Side-chain variants of a minibinder against a Bacillales IAA acetyltransferase

A surface crowded with carboxylates, broken up by basic side chains and nonpolar patches, asks a binder to cover hydrophobic groups without stranding the charges beside them. That was the problem at this site on IAA acetyltransferase from Bacillales, where a helix and neighbouring loops faced helices 3 and 4 of an 83-residue minibinder. Nothing was measured at the bench: every structure was computed, and every effect was judged from the predicted interface.

Target sequence: MTPDQKTEIIREEKFEIVIVGKRDRDLHELIGRLDEELLERYPADEIFGLDFDSPKADETTFAVAYLGSRPVACGAFRPLEEPYAEIKRFFVERDSRKLGIASRMLAYLERKAAEAGHAVMRLETGEAQPEAVGLYSKFGYEVIPAYGEYAGCESSLCMEKKLNNR

Starting binder sequence: DVETLARLSHHLGGEDRRRLLEILRKIAALGARGLPISRADYEEFVELGKKLFKRIQDPFEKQKAFNAFLRVMKANKRRREAQ

Each candidate was made from the best design so far, called the parent, and compared with it. All mutations were in the binder.

The first candidate carried p.Gln63Lys in helix 4, where the glutamine had rested against target His28 and Phe52. The mutation was predicted to weaken binding. Lys63 lay against target Ile31 and Phe52 and formed a salt bridge with Asp35, but it also came close to target Arg89, and binder Arg71 lost its bridge to target Asp51. Repulsion and the lost pairing may have outweighed the new one.

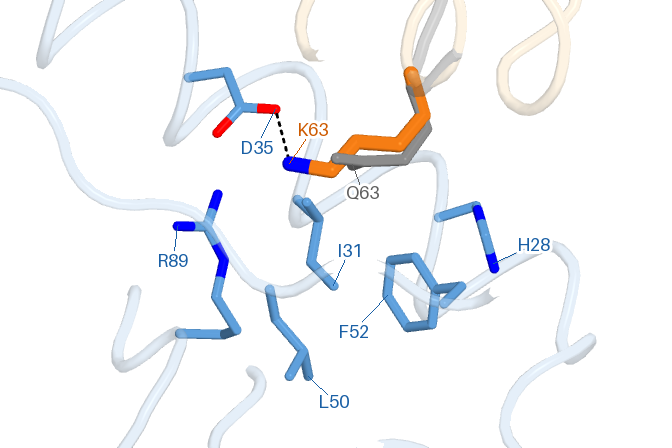
The site of p.Gln63Lys, with the old side chain in gray, the new one in orange, and target residues including His28, Asp35, Phe52 and Arg89 in blue. Only one of the repeated predictions is pictured each time, with dashes for its possible hydrogen bonds; the discussion ignores those that don't recur across predictions.

The mutation p.Phe66His changed a helix 4 ring that had packed against target Asp35, Leu39 and Ile47. This candidate was a poorer predicted binder. His66 hydrogen-bonded to Asp35 and still touched Leu39, but no longer reached Ile47. A smaller, more polar ring probably covered these aliphatic side chains less well, and the hydrogen bond did not appear to compensate, nor did a new salt bridge from binder Arg80 to target Asp45.

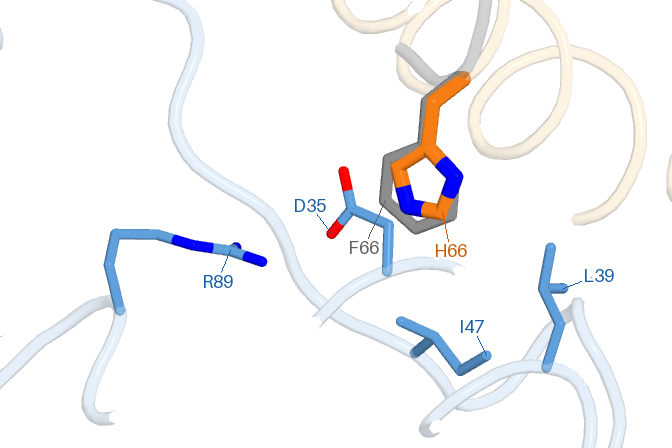
The mutation p.Phe66His beside target Asp35, Leu39, Ile47 and Arg89.

Next, p.Phe60Ile and p.Leu70Val were made together in helix 4. Phe60 had lain across target Arg23, Arg25 and His28, and Leu70 against target Ile47. The pair was predicted to be damaging. Ile60 kept only His28, while Val70 merely grazed target Ala44 and Ile47. Both side chains had become smaller, so lost packing was a likely cause, though the cost could not be divided between them.

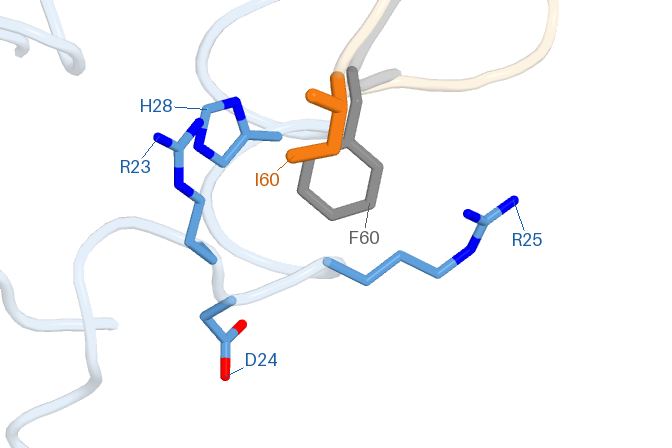
A view of p.Phe60Ile with target Arg23, Asp24, Arg25 and His28.

At the start of helix 4, p.Pro59Glu replaced a proline that had nestled against target Arg25, His28 and Glu29. Binding was predicted to weaken greatly. The complex could not be modelled reliably, leaving no new contacts to read. Proline suits the first turn of a helix and offers a compact nonpolar surface; glutamate may have sacrificed that fit while bringing a negative charge near Glu29.

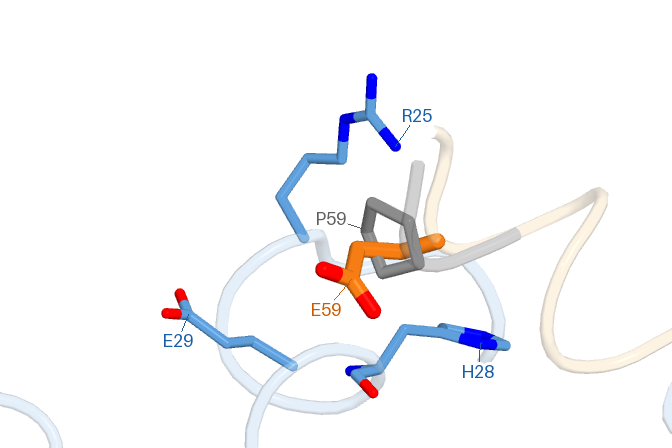
The position of p.Pro59Glu, shown with target Arg25, His28 and Glu29.

Another candidate combined p.Phe60Asn with p.Phe66Val. The first ring had touched target Arg23, Arg25 and His28, and the second Asp35, Leu39 and Ile47. The result was a far poorer predicted binder, with no trustworthy placement on the target. Replacing both aromatics with short side chains plausibly removed much of the surface that seated helix 4, but neither mutation was tested alone.

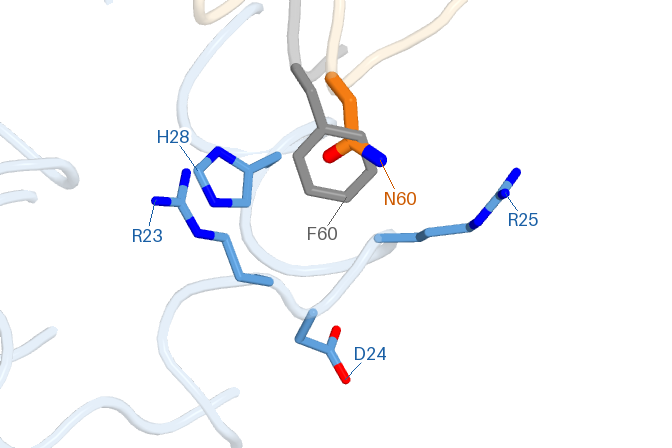
The mutation p.Phe60Asn near target Arg23, Asp24, Arg25 and His28.

With p.Gln63Arg, the glutamine beside target His28 and Phe52 was exchanged for a long side chain ending in a guanidinium group. This was predicted to be damaging. Arg63 touched target His28 and Ile31 and paired with Asp35, but left Phe52. Binder Phe53 also lost its packing on target Asp35 and Glu36, and the bridge from binder Arg71 to target Asp51 disappeared. Since lysine and arginine both reached Asp35 and both cost contacts elsewhere, a long cation here seemed to disturb the surrounding fit.

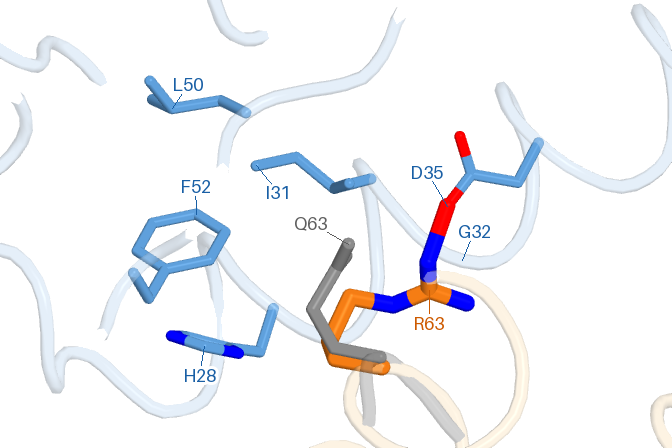
A view of p.Gln63Arg among target residues including His28, Ile31, Asp35 and Phe52.

The mutation p.Phe66Met put a flexible thioether in place of the ring that had covered target Asp35, Leu39 and Ile47. It was predicted to be tolerated, with no clear gain, and the parent kept Phe66. Methionine held the same partners, including the Ile47 that histidine had missed. The position therefore appeared to need nonpolar bulk and reach more than aromaticity.

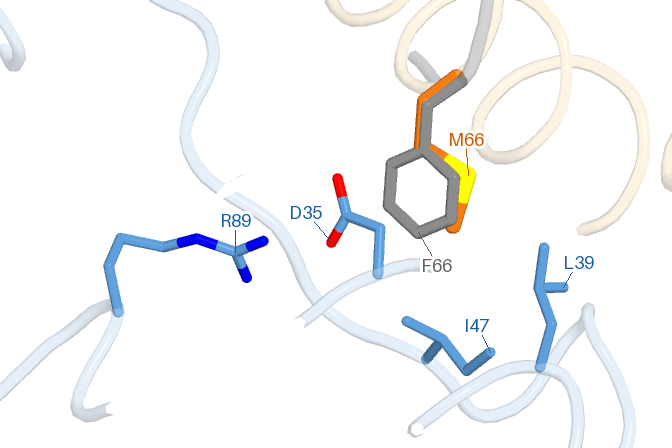
The site of p.Phe66Met with target Asp35, Leu39, Ile47 and Arg89.

Farther along helix 4, p.Met73Ala shortened a side chain that had leaned on Asp45 in a target loop. The change was predicted to be advantageous, and this candidate became the parent. Ala73 touched both Ala44 and Asp45 of the target. Binder Leu70 gained contact with Ala44, and binder Lys74 gained a hydrogen bond to the Asp45 backbone, although binder Tyr42 lost its hydrogen bond to Asp45. A methyl group probably let the helix settle against the loop more closely than methionine had allowed.

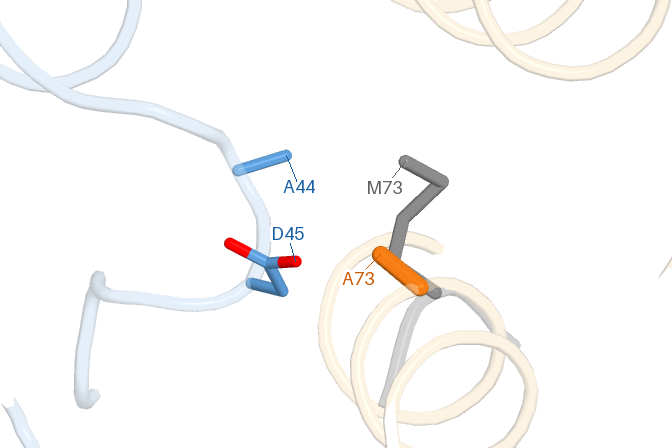
The mutation p.Met73Ala opposite target Ala44 and Asp45.

The following candidate joined p.Tyr42His in helix 3 to p.Lys74Phe in helix 4. In the parent, Tyr42 only brushed target Ala44 and Asp45, whereas Lys74 hydrogen-bonded to the backbone of target Asp45 and Ile47 and lay against Asp45 and Phe48. Together the mutations were predicted to weaken binding. His42 had no lasting contact, Phe74 scarcely met Asp45, and binder Ala73 lost Ala44. A phenyl ring cannot donate hydrogen bonds to backbone carbonyls, which offered a likely explanation, but the histidine may also have contributed.

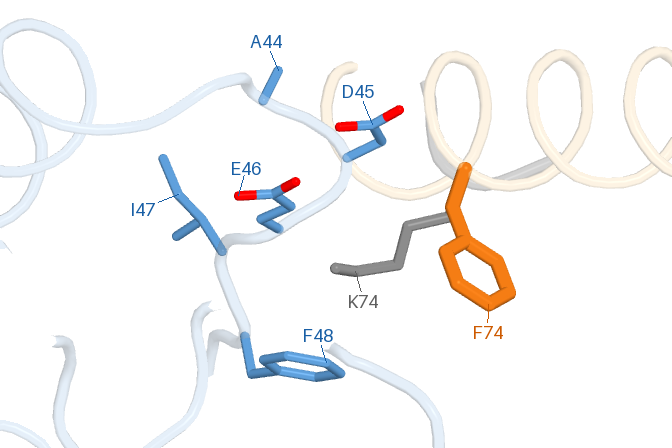
A view of p.Lys74Phe along the target loop from Ala44 to Phe48.

In p.Lys77Asn, a helix 4 lysine that had rested on target Asp45 became a shorter, neutral amide. Predicted binding was essentially unchanged, and Lys77 was retained. Asn77 stayed against Asp45 and hydrogen-bonded to it, but binder Ala73 lost its packing on the loop and binder Lys74 lost its bond to the Asp45 backbone. The gain and the losses may have roughly cancelled.

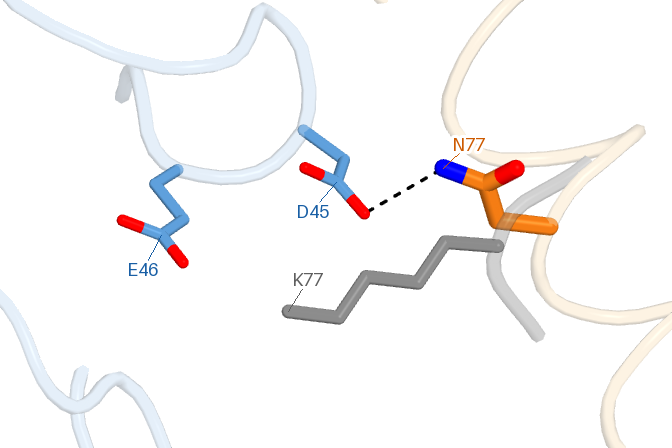
The site of p.Lys77Asn with target Asp45 and Glu46.

The mutation p.Leu70Ile moved the branch point of a helix 4 side chain then touching target Ala44 and Ile47. It was predicted to strengthen binding and was carried forward alongside Ala73. Ile70 packed against target Ile47 and Phe48, and binder Tyr42 regained its hydrogen bond to target Asp45. Because leucine and isoleucine are isomers, the benefit probably came from shape. Valine branches in the same place but is a carbon shorter, which might explain its faint contact in the earlier double mutant.

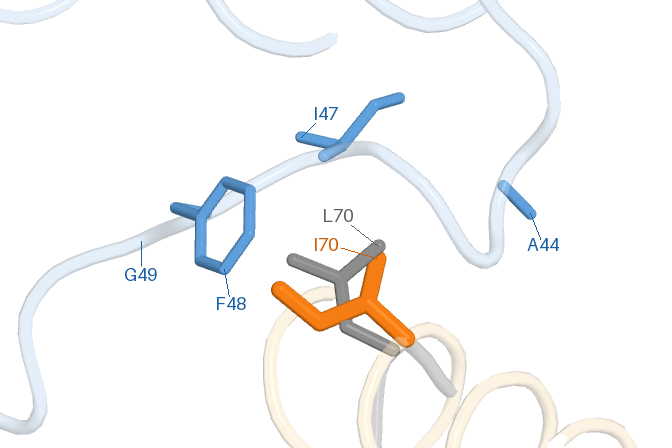
The mutation p.Leu70Ile beside target Ala44, Ile47, Phe48 and Gly49.

On this parent, p.Phe60Asn was paired with p.Asn67Lys, both in helix 4. Phe60 had covered target Arg23, Arg25 and His28, and Asn67 had hydrogen-bonded to the backbone of target Leu50. The combination was predicted to be severely damaging. Asn60 found no stable partner, while Lys67 traded the backbone bond for salt bridges to target Asp51 and Asp53. Binder Gln63 also lost target His28, and binder Ile70 lost target Phe48. The added charge pairs apparently could not replace the lost packing and hydrogen bond, although each mutation's share remained unknown.

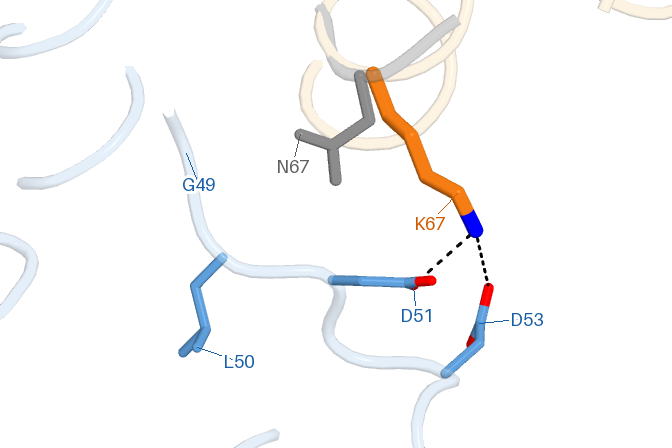
A view of p.Asn67Lys with target Gly49, Leu50, Asp51 and Asp53.

The next candidate carried p.Phe60Ile and p.Lys64Thr. Phe60 again began against target Arg23, Arg25 and His28; Lys64, a helical turn away, made only glancing contact with target Asp53 in this parent. This was a much poorer predicted binder. Ile60 reached only His28, and Thr64 had no consistent contact. Every candidate lacking Phe60 had fared worse, suggesting that its broad ring suited the flat arginine and histidine groups. Each had carried a second mutation, however, and here losing a positive charge near Asp53 could also have mattered.

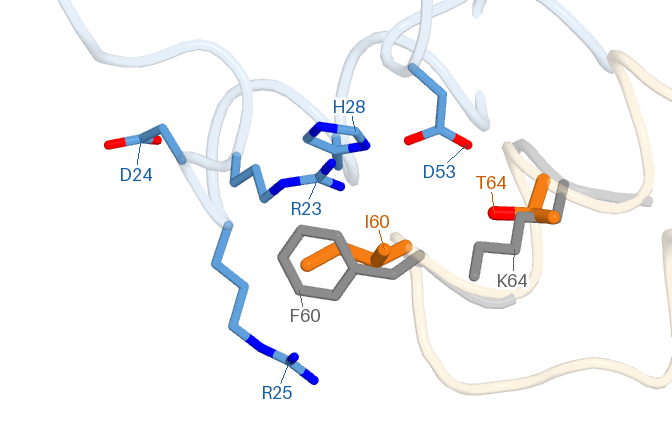
The mutations p.Phe60Ile and p.Lys64Thr with target Arg23, Asp24, Arg25, His28 and Asp53.

In helix 3, p.Lys54Arg replaced a lysine that had paired with target Glu40 in the starting design but had no persistent partner in the current parent. The mutation was predicted to be advantageous and was kept. Arg54 lay against target Glu36 and formed a salt bridge with it, while binder Lys62 gave up its own bridge to that residue. Arginine's longer reach and broad charged group probably made it the better partner for this carboxylate.

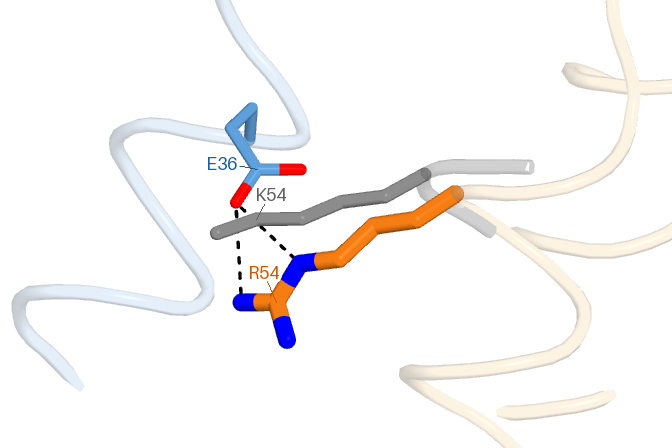
The site of p.Lys54Arg with target Glu36.

The mutations p.Lys50Thr in helix 3 and p.Phe69Leu in helix 4 were then made together. Lys50 had packed against target Leu39, and Phe69 against target Ala44. The candidate was a better predicted binder, and both mutations were retained. Thr50 and Leu69 each only skimmed Leu39, binder Val46 gained contact with Ala44, and binder Lys77 lost a salt bridge to target Glu46. These contacts did not clearly explain the gain. Smaller side chains may have let helix 3 approach the loop, but neither mutation could be credited alone.

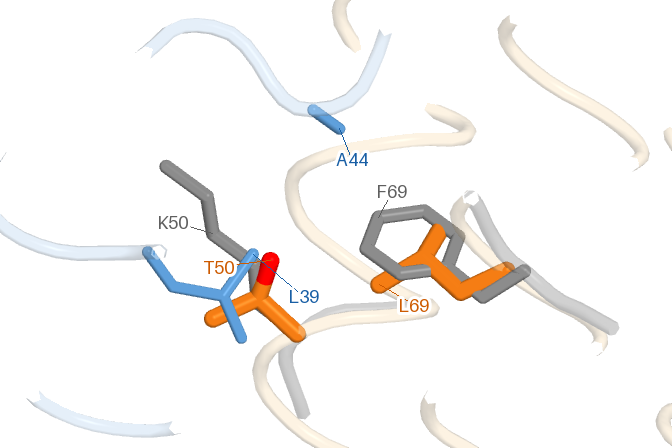
The mutations p.Phe69Leu and p.Lys50Thr near target Leu39 and Ala44.

That candidate was the best overall, carrying p.Lys50Thr, p.Lys54Arg, p.Phe69Leu, p.Leu70Ile and p.Met73Ala. It was a far better predicted binder than the starting design, and its interface was modelled with confidence.

Final binder sequence: DVETLARLSHHLGGEDRRRLLEILRKIAALGARGLPISRADYEEFVELGTKLFRRIQDPFEKQKAFNALIRVAKANKRRREAQ

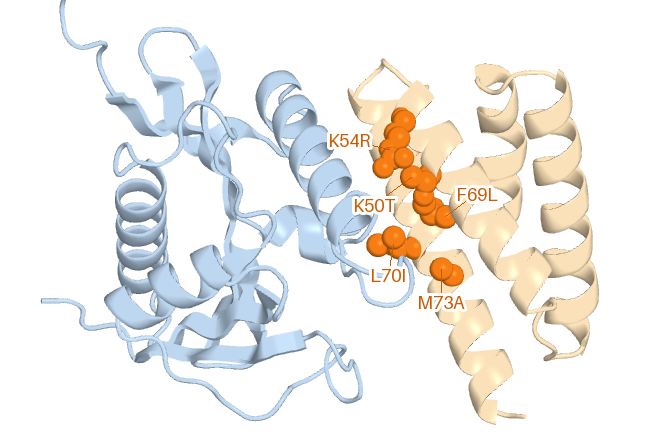
The whole final complex, with the target in pale blue, the binder in pale orange, and side chains that differ from the start as orange spheres.

Along the target helix and the loop before it, the predictions favored keeping binder Pro59 and, on the evidence of paired mutations, Phe60 against the region of target Arg23, Arg25 and His28. They favored neutral glutamine at binder position 63 and a large nonpolar residue, phenylalanine or methionine, at position 66 to span target Leu39 and Ile47. Arginine was preferred at binder position 54, opposite target Glu36. Binder Phe53 on the target helix and binder Asp58 paired with target Arg25 were also part of the final interface, though neither was varied.

Along the target loop from Ala44 to Leu50, the predictions favored close fit over bulk: isoleucine at binder position 70, alanine at 73, and Thr50 with Leu69 as a pair. They were consistent with keeping binder Asn67 and Lys74 as hydrogen-bond partners for the target backbone, and Tyr42 for target Asp45, while position 77 accepted lysine or asparagine. They disfavored glutamate at binder position 59, long cations at 63, histidine at 66, and the combinations that shrank Phe60. Acidic as this site was, a new salt bridge was predicted to help only where the surrounding packing survived.